The starting design, a 64-residue minibinder, lay with its first and third helices against an SRPBCC domain-containing protein from Carboxylicivirga.

Target sequence: MKVEAIITQQIFNCSSARIWEAITKVDEMRQWFFNNIPDFKAEPGFETQFMVDAGERQFMHLWRIIEVEKLKLIKYHWSYEDYTGVGFVTFKIEEKETYTTLIVISEGMGSFEPKVPEFSRESCQGGWNYFIKEQLKSYLATS

Starting binder: LTEEEIEELLEIISVLASELFEAIQKGDKKRQEELKERMKKILRYMIKNGFEEARGYLYGVMNQ

Co-folded model of the target and the binder:
């Protein structure tokens, strides 16, 4: 069965440039996303990895940047070292006249092992809700 | 868990997340730990009672 993309959206009252900084500067990403990202560059071919401890399971995130349109879009190849499966995550910025929308599109979840609880659609949606709708929203509101 | 209970618990998480963010910006390490532990307790309760979305929240909290 094909799994539809997980789409998470949030409206911001800031510019596309401000959002771009928040999602591509590693010092900012560590404040709302993962605090242990070792380096980050919004350049196709850039790779990084970092471990996330989820208690019962650990996930070595393997990121590769595969597409960048400055101020508009960044796309990741997103996988985990000890788990089969490949995902793709797109952060897309759409600036409107009076607000800016960030759209996060997570694809390929159907390729991950379905019995791992962290890979469930519900868990993944919860993670994006926390990062985007709570943490990034708070970060951009206070910075 | 009922839909109303889930909404109430997630509202509490939202408030704690905002307070955690303020504590991080102020460098208040003691308050950060207190807030994280309260959030984890709530989220683990929600997971135990079948609300799998809370697992994603917990993932985020554990990495701040």
């Amino acid at each position: 069965m094909k799994v539809e993309a997980i789409i998470t959206q949030q409206i911001f009252n800031c510019s596309s440039a401000r959002i771009w900084e928040a999602i591509t500067k590693v010092d900012e990403m560590r404040q709302w996303f993962f605090n242990n990202i070792p380096d980050f560059k919004a350049e196709p071919g850039f790779e990084t990895q970092f471990m996330v401890d989820a208690g019962e399971r650990q996930f070595m995130h393997l990121w590769r940047i595969i597409e960048v349109e400055k101020l508009k879009l960044i796309k990741y190849h997103w996988s985990y070292e000890d788990y089969t499966g490949v995902g793709f995550v797109t952060f897309k910025i759409e600036e409107k006249e009076t607000y800016t929308t960030l759209i996060v599109i997570s694809e390929g979840m159907g390729s991950f092992e379905p019995k791992v609880p962290e890979f469930s659609r519900e868990s993944c949606q919860g993670g994006w809700n926390y990062f985007i709708k709570e943490q990034l929203k708070s970060y951009l509101a206070t910075s | 868990l009922t839909e109303e209970e889930i909404e109430e618990l997630l509202e509490i998480i939202s408030v704690l997340a905002s307070e955690l963010f303020e504590a991080i910006q102020k460098g208040d390490k003691k308050r950060q730990e207190e807030l994280k532990e309260r959030m984890k307790k709530i989220l683990r309760y929600m997971i135990k009672n079948g609300f799998e979305e809370a697992r994603g929240y917990l993932y985020g909290v554990m990495n701040q």

The binder's third helix followed the target helix bearing Gly126 and Tyr130, while its first helix reached target Glu134, Ser138 and Tyr139. All structures and effects here are computed predictions, untested by experiment. Each variant was made from, and compared with, the best design so far, the template.

For glutamate 52 to asparagine, the model expected binding to fall. Binder Glu52 had rested against target Glu122, which the shorter asparagine only grazed, suggesting a loss of reach.

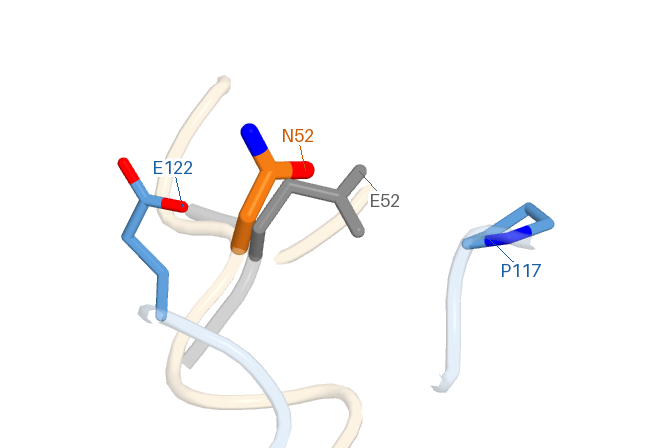
Glutamate 52 to asparagine, with the old side chain gray, the new one orange, and target Pro117 and Glu122 blue. The close-ups each come from a single predicted structure, whose polar contacts are dashed; a bond that most other predictions lack is treated as absent in the text.

Per the model, tyrosine 57 to alanine probably lowered affinity. The ring had covered target Gly126, Asn129 and Tyr130, and alanine reached only Tyr130. Glycine leaves a flat patch on a helix, well suited to an aromatic ring.

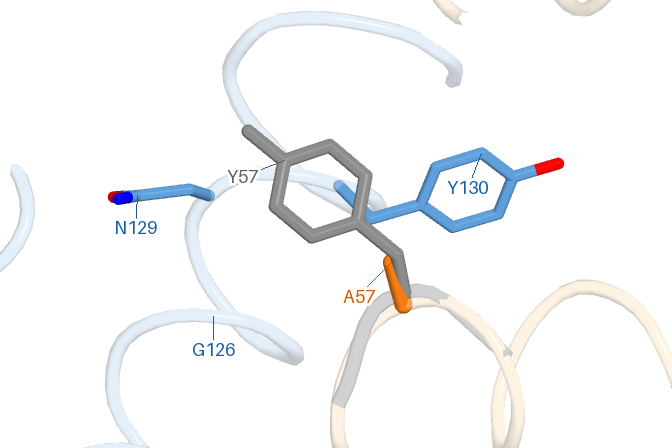
Tyrosine 57 to alanine, beside target Gly126, Asn129 and Tyr130.

The tyrosine 57 to glycine variant lost a great deal of predicted affinity. Without even a methyl group, it hardly met target Tyr130, and glycine may also have loosened the binder's helix.

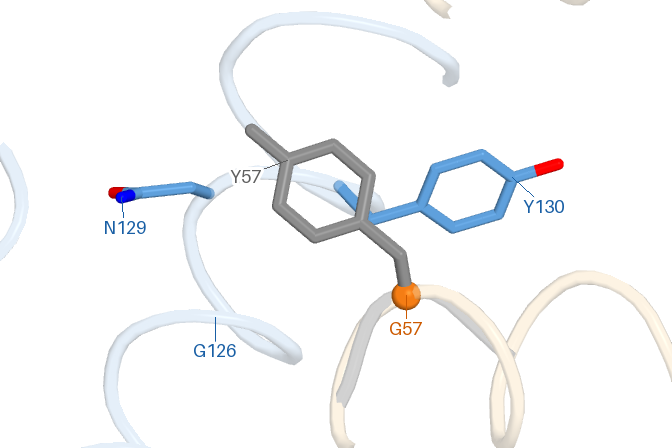
Tyrosine 57 to glycine, beside target Gly126, Asn129 and Tyr130.

With valine 61 to phenylalanine, computed affinity fell. Both residues leaned on target Tyr130, but binder Met39 lost its contact there, perhaps crowded out by the ring.

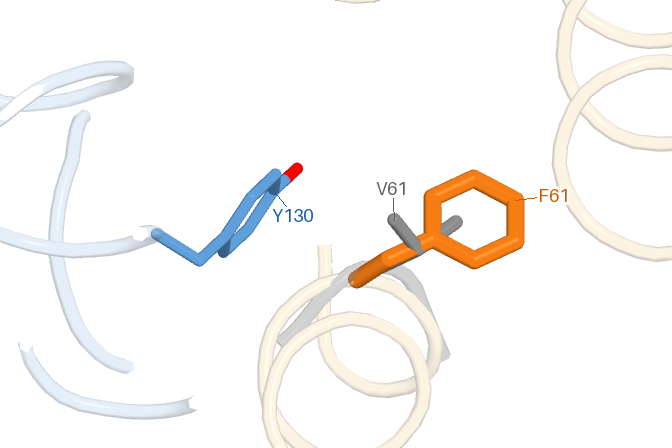
Valine 61 to phenylalanine, next to target Tyr130.

Relative to the template, glycine 56 to asparagine with asparagine 63 to phenylalanine made a far poorer predicted binder. Binder Gly56 had sat close to target Gly126 and Gly127, and binder Asn63 had shared a backbone hydrogen bond with target Asn35. Added bulk could have disturbed either site, but the variant could not be placed reliably.

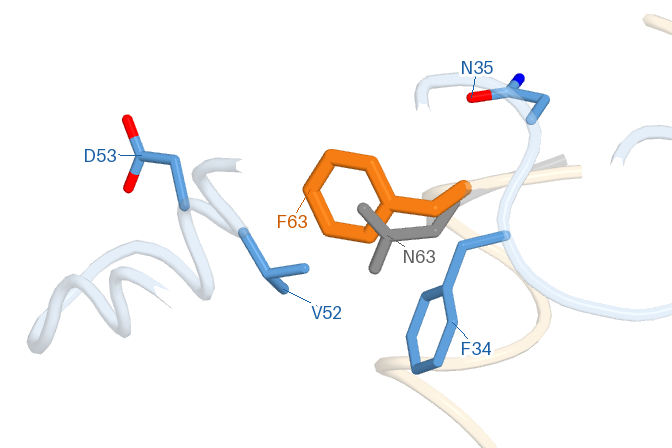
Asparagine 63 to phenylalanine, with target Phe34, Asn35, Val52 and Asp53.

For leucine 20 to asparagine with tyrosine 57 to phenylalanine, binding was expected to weaken. Phenylalanine preserved the ring's packing, but hydrogen bonds elsewhere to target Asn129 and Thr142 disappeared. Binder Leu20 had only brushed target Tyr130, so a polar replacement may have unsettled the binder itself; the missing tyrosine hydroxyl could equally be responsible.

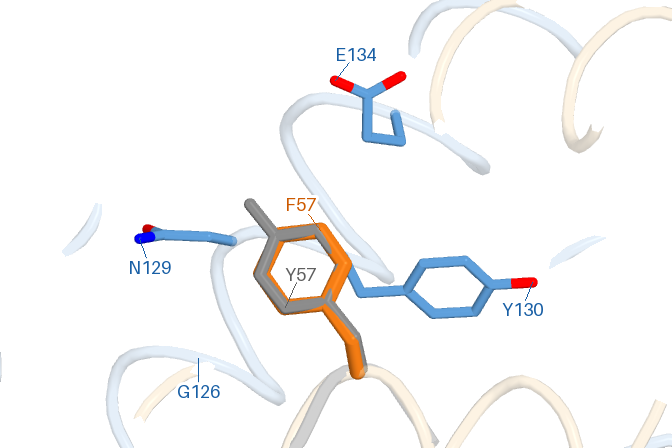
Tyrosine 57 to phenylalanine, with target Gly126, Asn129, Tyr130 and Glu134.

According to the model, alanine 17 to asparagine probably boosted affinity. Alanine had scarcely reached target Tyr130 and Gln135, whereas the amide hydrogen-bonded to both. That apparently outweighed the contacts that binder Met39 and Gln64 lost with the same tyrosine. This became the template.

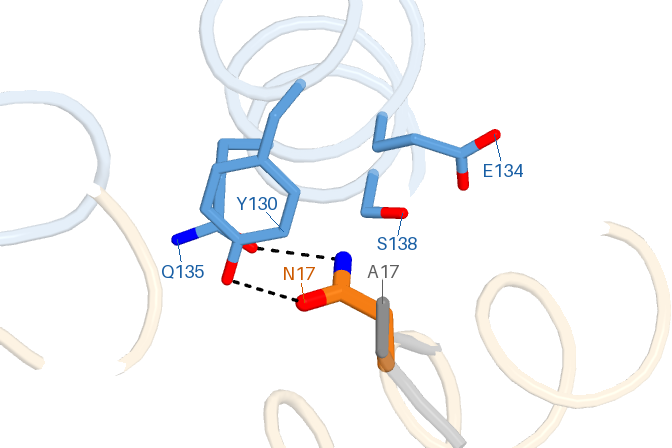
Alanine 17 to asparagine, among target Tyr130, Glu134, Gln135 and Ser138.

The glycine 60 to alanine variant lost much of its modelled affinity. The methyl pressed against target Tyr130 and Phe131, and contacts appeared elsewhere too, so the contacts alone do not explain the drop. Possibly the helix lay too close there to accept a side chain.

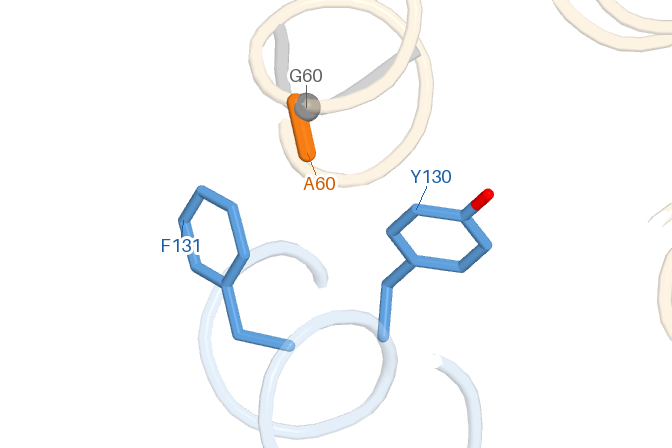
Glycine 60 to alanine, facing target Tyr130 and Phe131.

With glutamine 25 to glycine and glutamine 64 to threonine, predicted affinity stayed about where it was. Binder Gln25's hydrogen bond to target Thr142 vanished, while threonine kept the bonds to target Asn35 and Gln135 and added packing against Phe131. These effects were presumably small or offsetting, and the template stood.

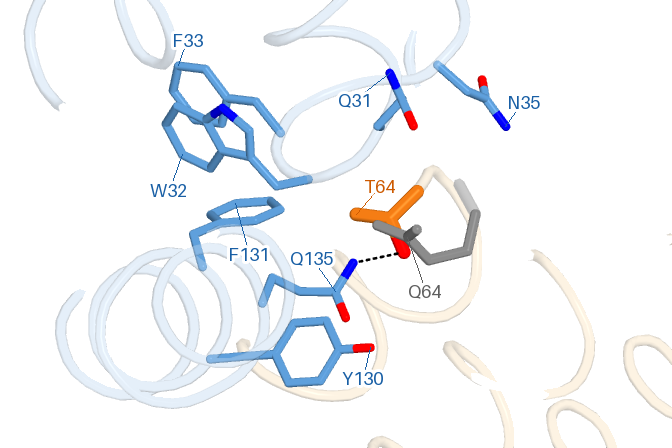
Glutamine 64 to threonine, with target residues including Asn35, Phe131 and Gln135.

Against the template, glycine 60 to lysine with methionine 62 to histidine gave a much poorer binder in the model. Histidine retained methionine's contact with target Ala54, while lysine lay against target Tyr130, Phe131 and Gln135. Given the alanine result, I suspect crowding at position 60, though histidine was never tried alone.

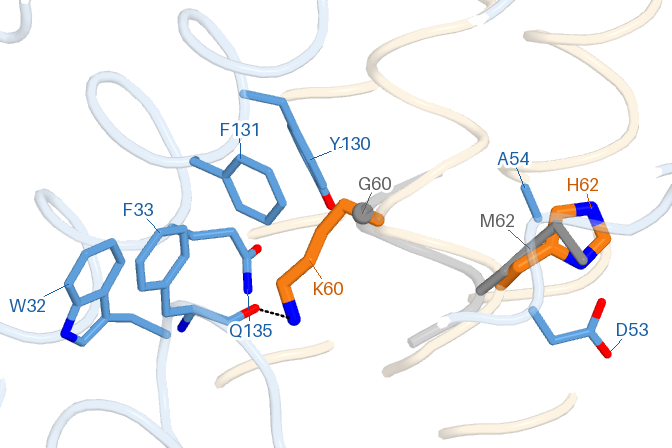
Glycine 60 to lysine and methionine 62 to histidine, near target Ala54, Tyr130, Phe131 and Gln135.

For tyrosine 59 to isoleucine, the model expected binding to rise. Isoleucine kept contact with target Ala54 and Glu118 but gave up Phe34, Val52, Phe59 and His61, including a hydrogen bond to the histidine. Meanwhile binder Asn63 traded packing on target Val52 for a bond to the backbone of target Asp53. The smaller side chain may have let the helix settle more comfortably, and it was carried forward.

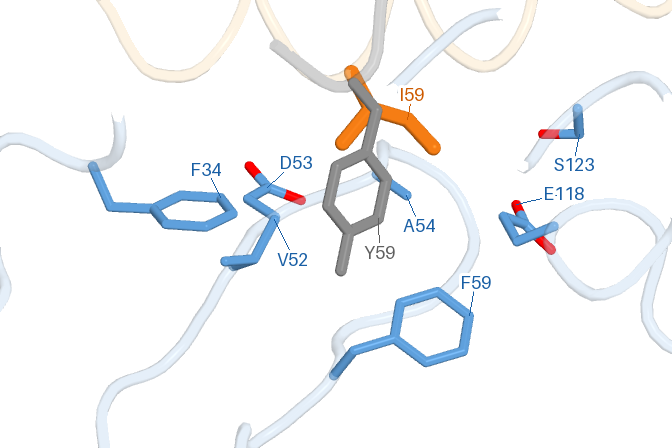
Tyrosine 59 to isoleucine, near target Phe34, Val52, Asp53, Ala54 and Glu118.

Per the model, phenylalanine 21 to isoleucine probably reduced affinity. Both side chains lay on target Gln135, Ser138 and Tyr139, so the contacts offered no clear explanation.

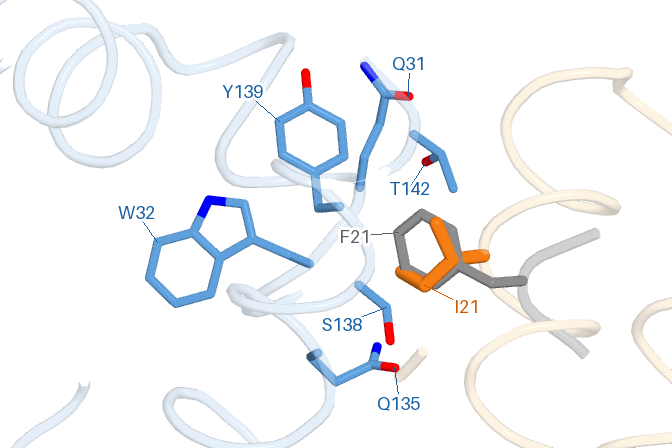
Phenylalanine 21 to isoleucine, near target Trp32, Gln135, Ser138 and Tyr139.

The variant combining asparagine 17 to alanine with phenylalanine 21 to isoleucine gained predicted affinity. The amide's hydrogen bonds were gone, but binder Ile21 now reached target Trp32, binder Ile24 met target Gln31, and binder Met39 returned to target Tyr130. Since isoleucine had been unfavorable alongside Asn17, the two binder positions appeared coupled, with alanine perhaps letting the first helix sit closer. Both changes entered the template.

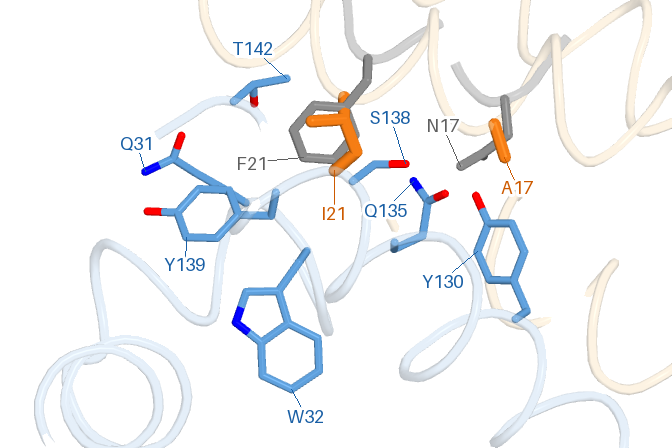
Asparagine 17 to alanine and phenylalanine 21 to isoleucine, near target Gln31, Trp32, Tyr130 and Gln135.

With glutamine 25 to histidine, computed affinity held roughly steady, and the template was retained. Histidine dropped the hydrogen bond to target Thr142 and merely skimmed Gln31, again suggesting that this bond contributed little.

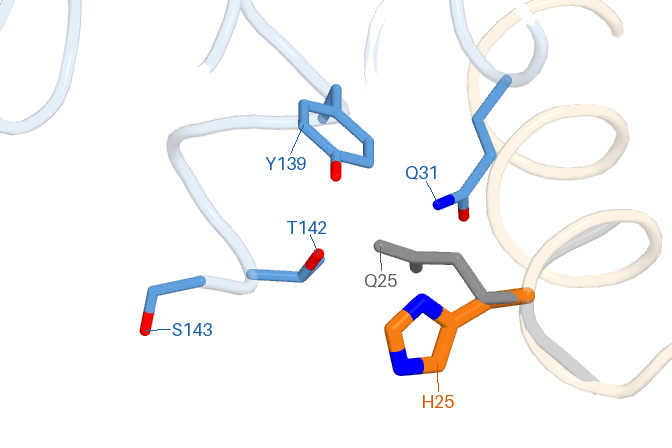
Glutamine 25 to histidine, with target Gln31, Tyr139, Thr142 and Ser143.

Relative to the template, serine 14 to valine with isoleucine 21 to valine made an about equivalent predicted binder. Binder Val14 replaced a hydrogen bond to target Glu134 with packing. Binder Val21 fell short of target Trp32, whose backbone instead bonded to binder Gln64, perhaps in compensation. Neither change was kept.

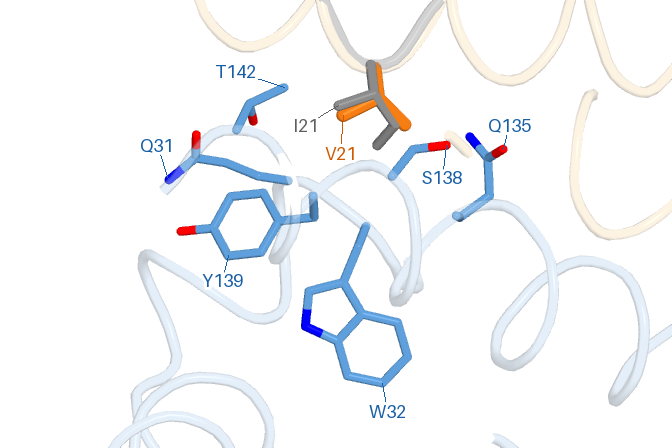
Isoleucine 21 to valine, near target Trp32, Gln135, Ser138 and Tyr139.

For isoleucine 21 to glutamine with methionine 62 to lysine, binding was expected to hold. Glutamine lost target Trp32 but hydrogen-bonded to target Gln135 and the backbone of Gln31, and lysine added a salt bridge to target Asp53. Such polar contacts may only have repaid the cost of shedding water. The template stayed.

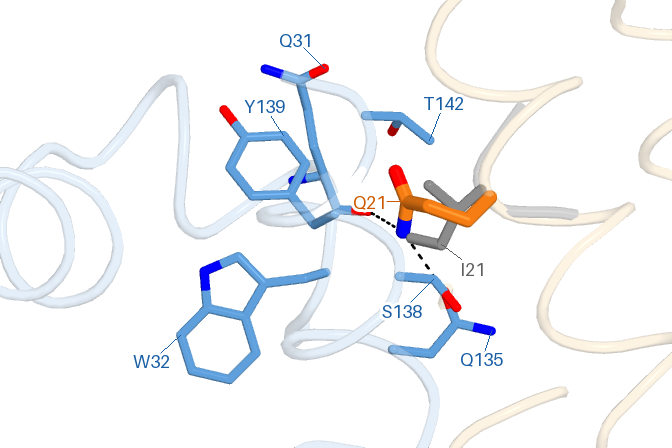
Isoleucine 21 to glutamine, near target Gln31, Trp32, Gln135 and Tyr139.

In the model, isoleucine 24 to glycine with tyrosine 57 to asparagine probably lowered affinity. Glycine gave up target Gln31, and asparagine kept target Tyr130 but left Gly126 and Asn129 uncovered. That echoed the earlier removals of this ring, although either change could have contributed.

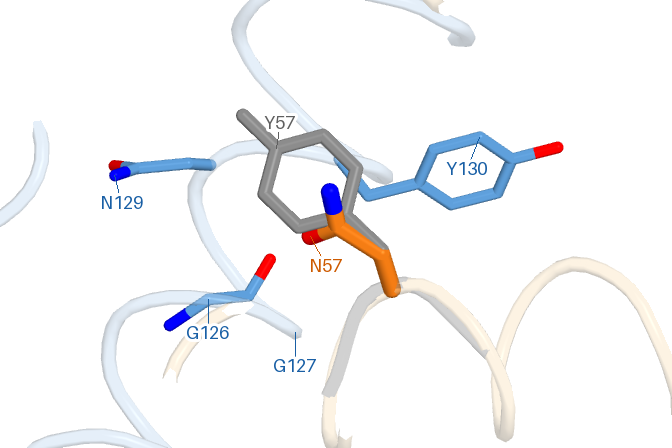
Tyrosine 57 to asparagine, beside target Gly126, Gly127, Asn129 and Tyr130.

The variant with alanine 17 to tyrosine and serine 18 to asparagine lost predicted affinity heavily. Tyrosine lay against target Tyr130 and Glu134, and asparagine hydrogen-bonded to target Ser138. These added contacts do not account for the loss, but a large ring may have strained the fit of the first helix.

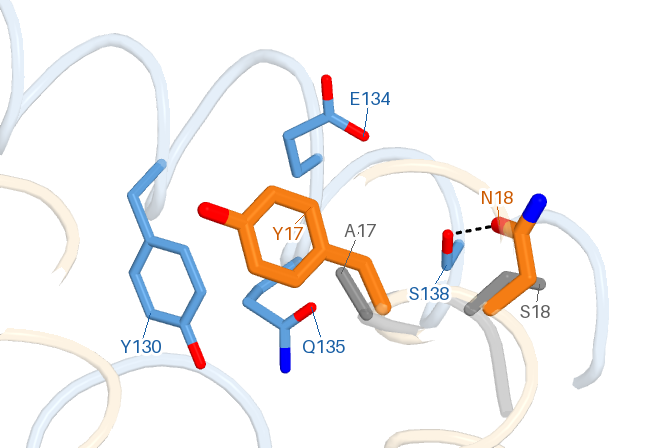
Alanine 17 to tyrosine and serine 18 to asparagine, with target Tyr130, Glu134, Gln135 and Ser138.

With glutamate 53 to serine and arginine 55 to leucine, modelled affinity fell steeply. Binder Glu53 had hydrogen-bonded to target Asn129, and binder Arg55 had lain across target Pro117, Glu118 and Ser123, despite the like charge of target Arg57 nearby. Losing either anchor might have mattered, but no dependable pose emerged to inspect.

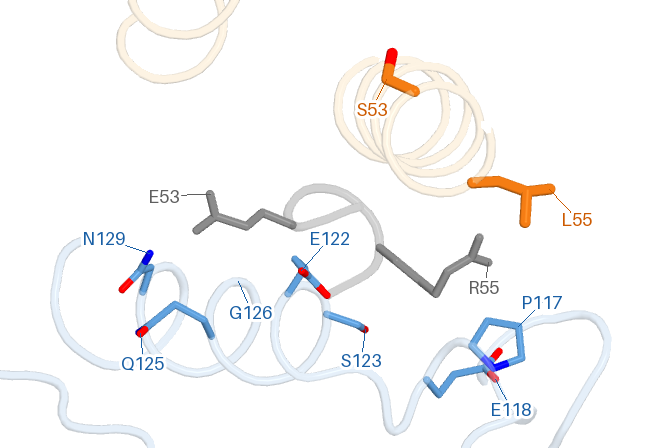
Glutamate 53 to serine and arginine 55 to leucine, laid onto the template's pose near target Pro117, Glu118, Ser123 and Asn129.

The best design overall differed from the start by phenylalanine 21 to isoleucine and tyrosine 59 to isoleucine. It was predicted to bind far better, with a confidently modelled interface.

Final binder: LTEEEIEELLEIISVLASELIEAIQKGDKKRQEELKERMKKILRYMIKNGFEEARGYLIGVMNQ

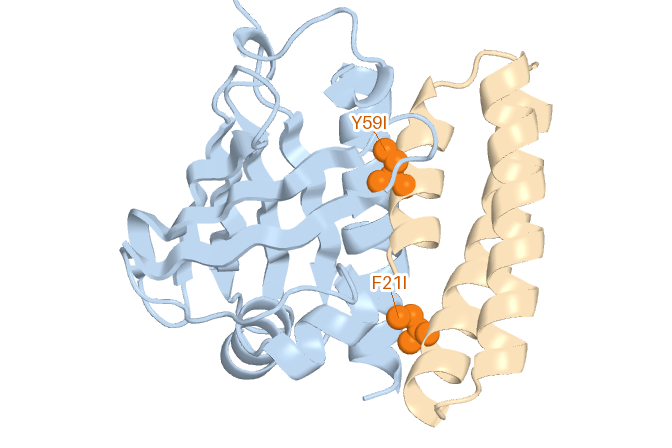
The final complex, with the target pale blue, the binder pale orange and the side chains that differ from the start as orange spheres.

The predictions favored a binder whose third helix lay close along target Gly126 to Phe131. On the binder, that meant an aromatic ring at 57, with tyrosine the best supported, glycine at 60, and compact hydrophobic residues at 59 and 61. Binder Gly56, Asn63, Glu53 and Arg55 seemed worth keeping for close approach and polar anchoring, although they were changed only in pairs.

On the binder's first helix, the preferred pairing was Ala17 with Ile21, which reached target Trp32; Asn17 helped only alongside Phe21. Positions 14, 25, 62 and 64 tolerated some substitution, as did 21, mostly within paired changes. The things to avoid were a side chain at 60, loss of the ring at 57, and a bulky ring at 61 or, probably, 17, even where the extra bulk added contacts.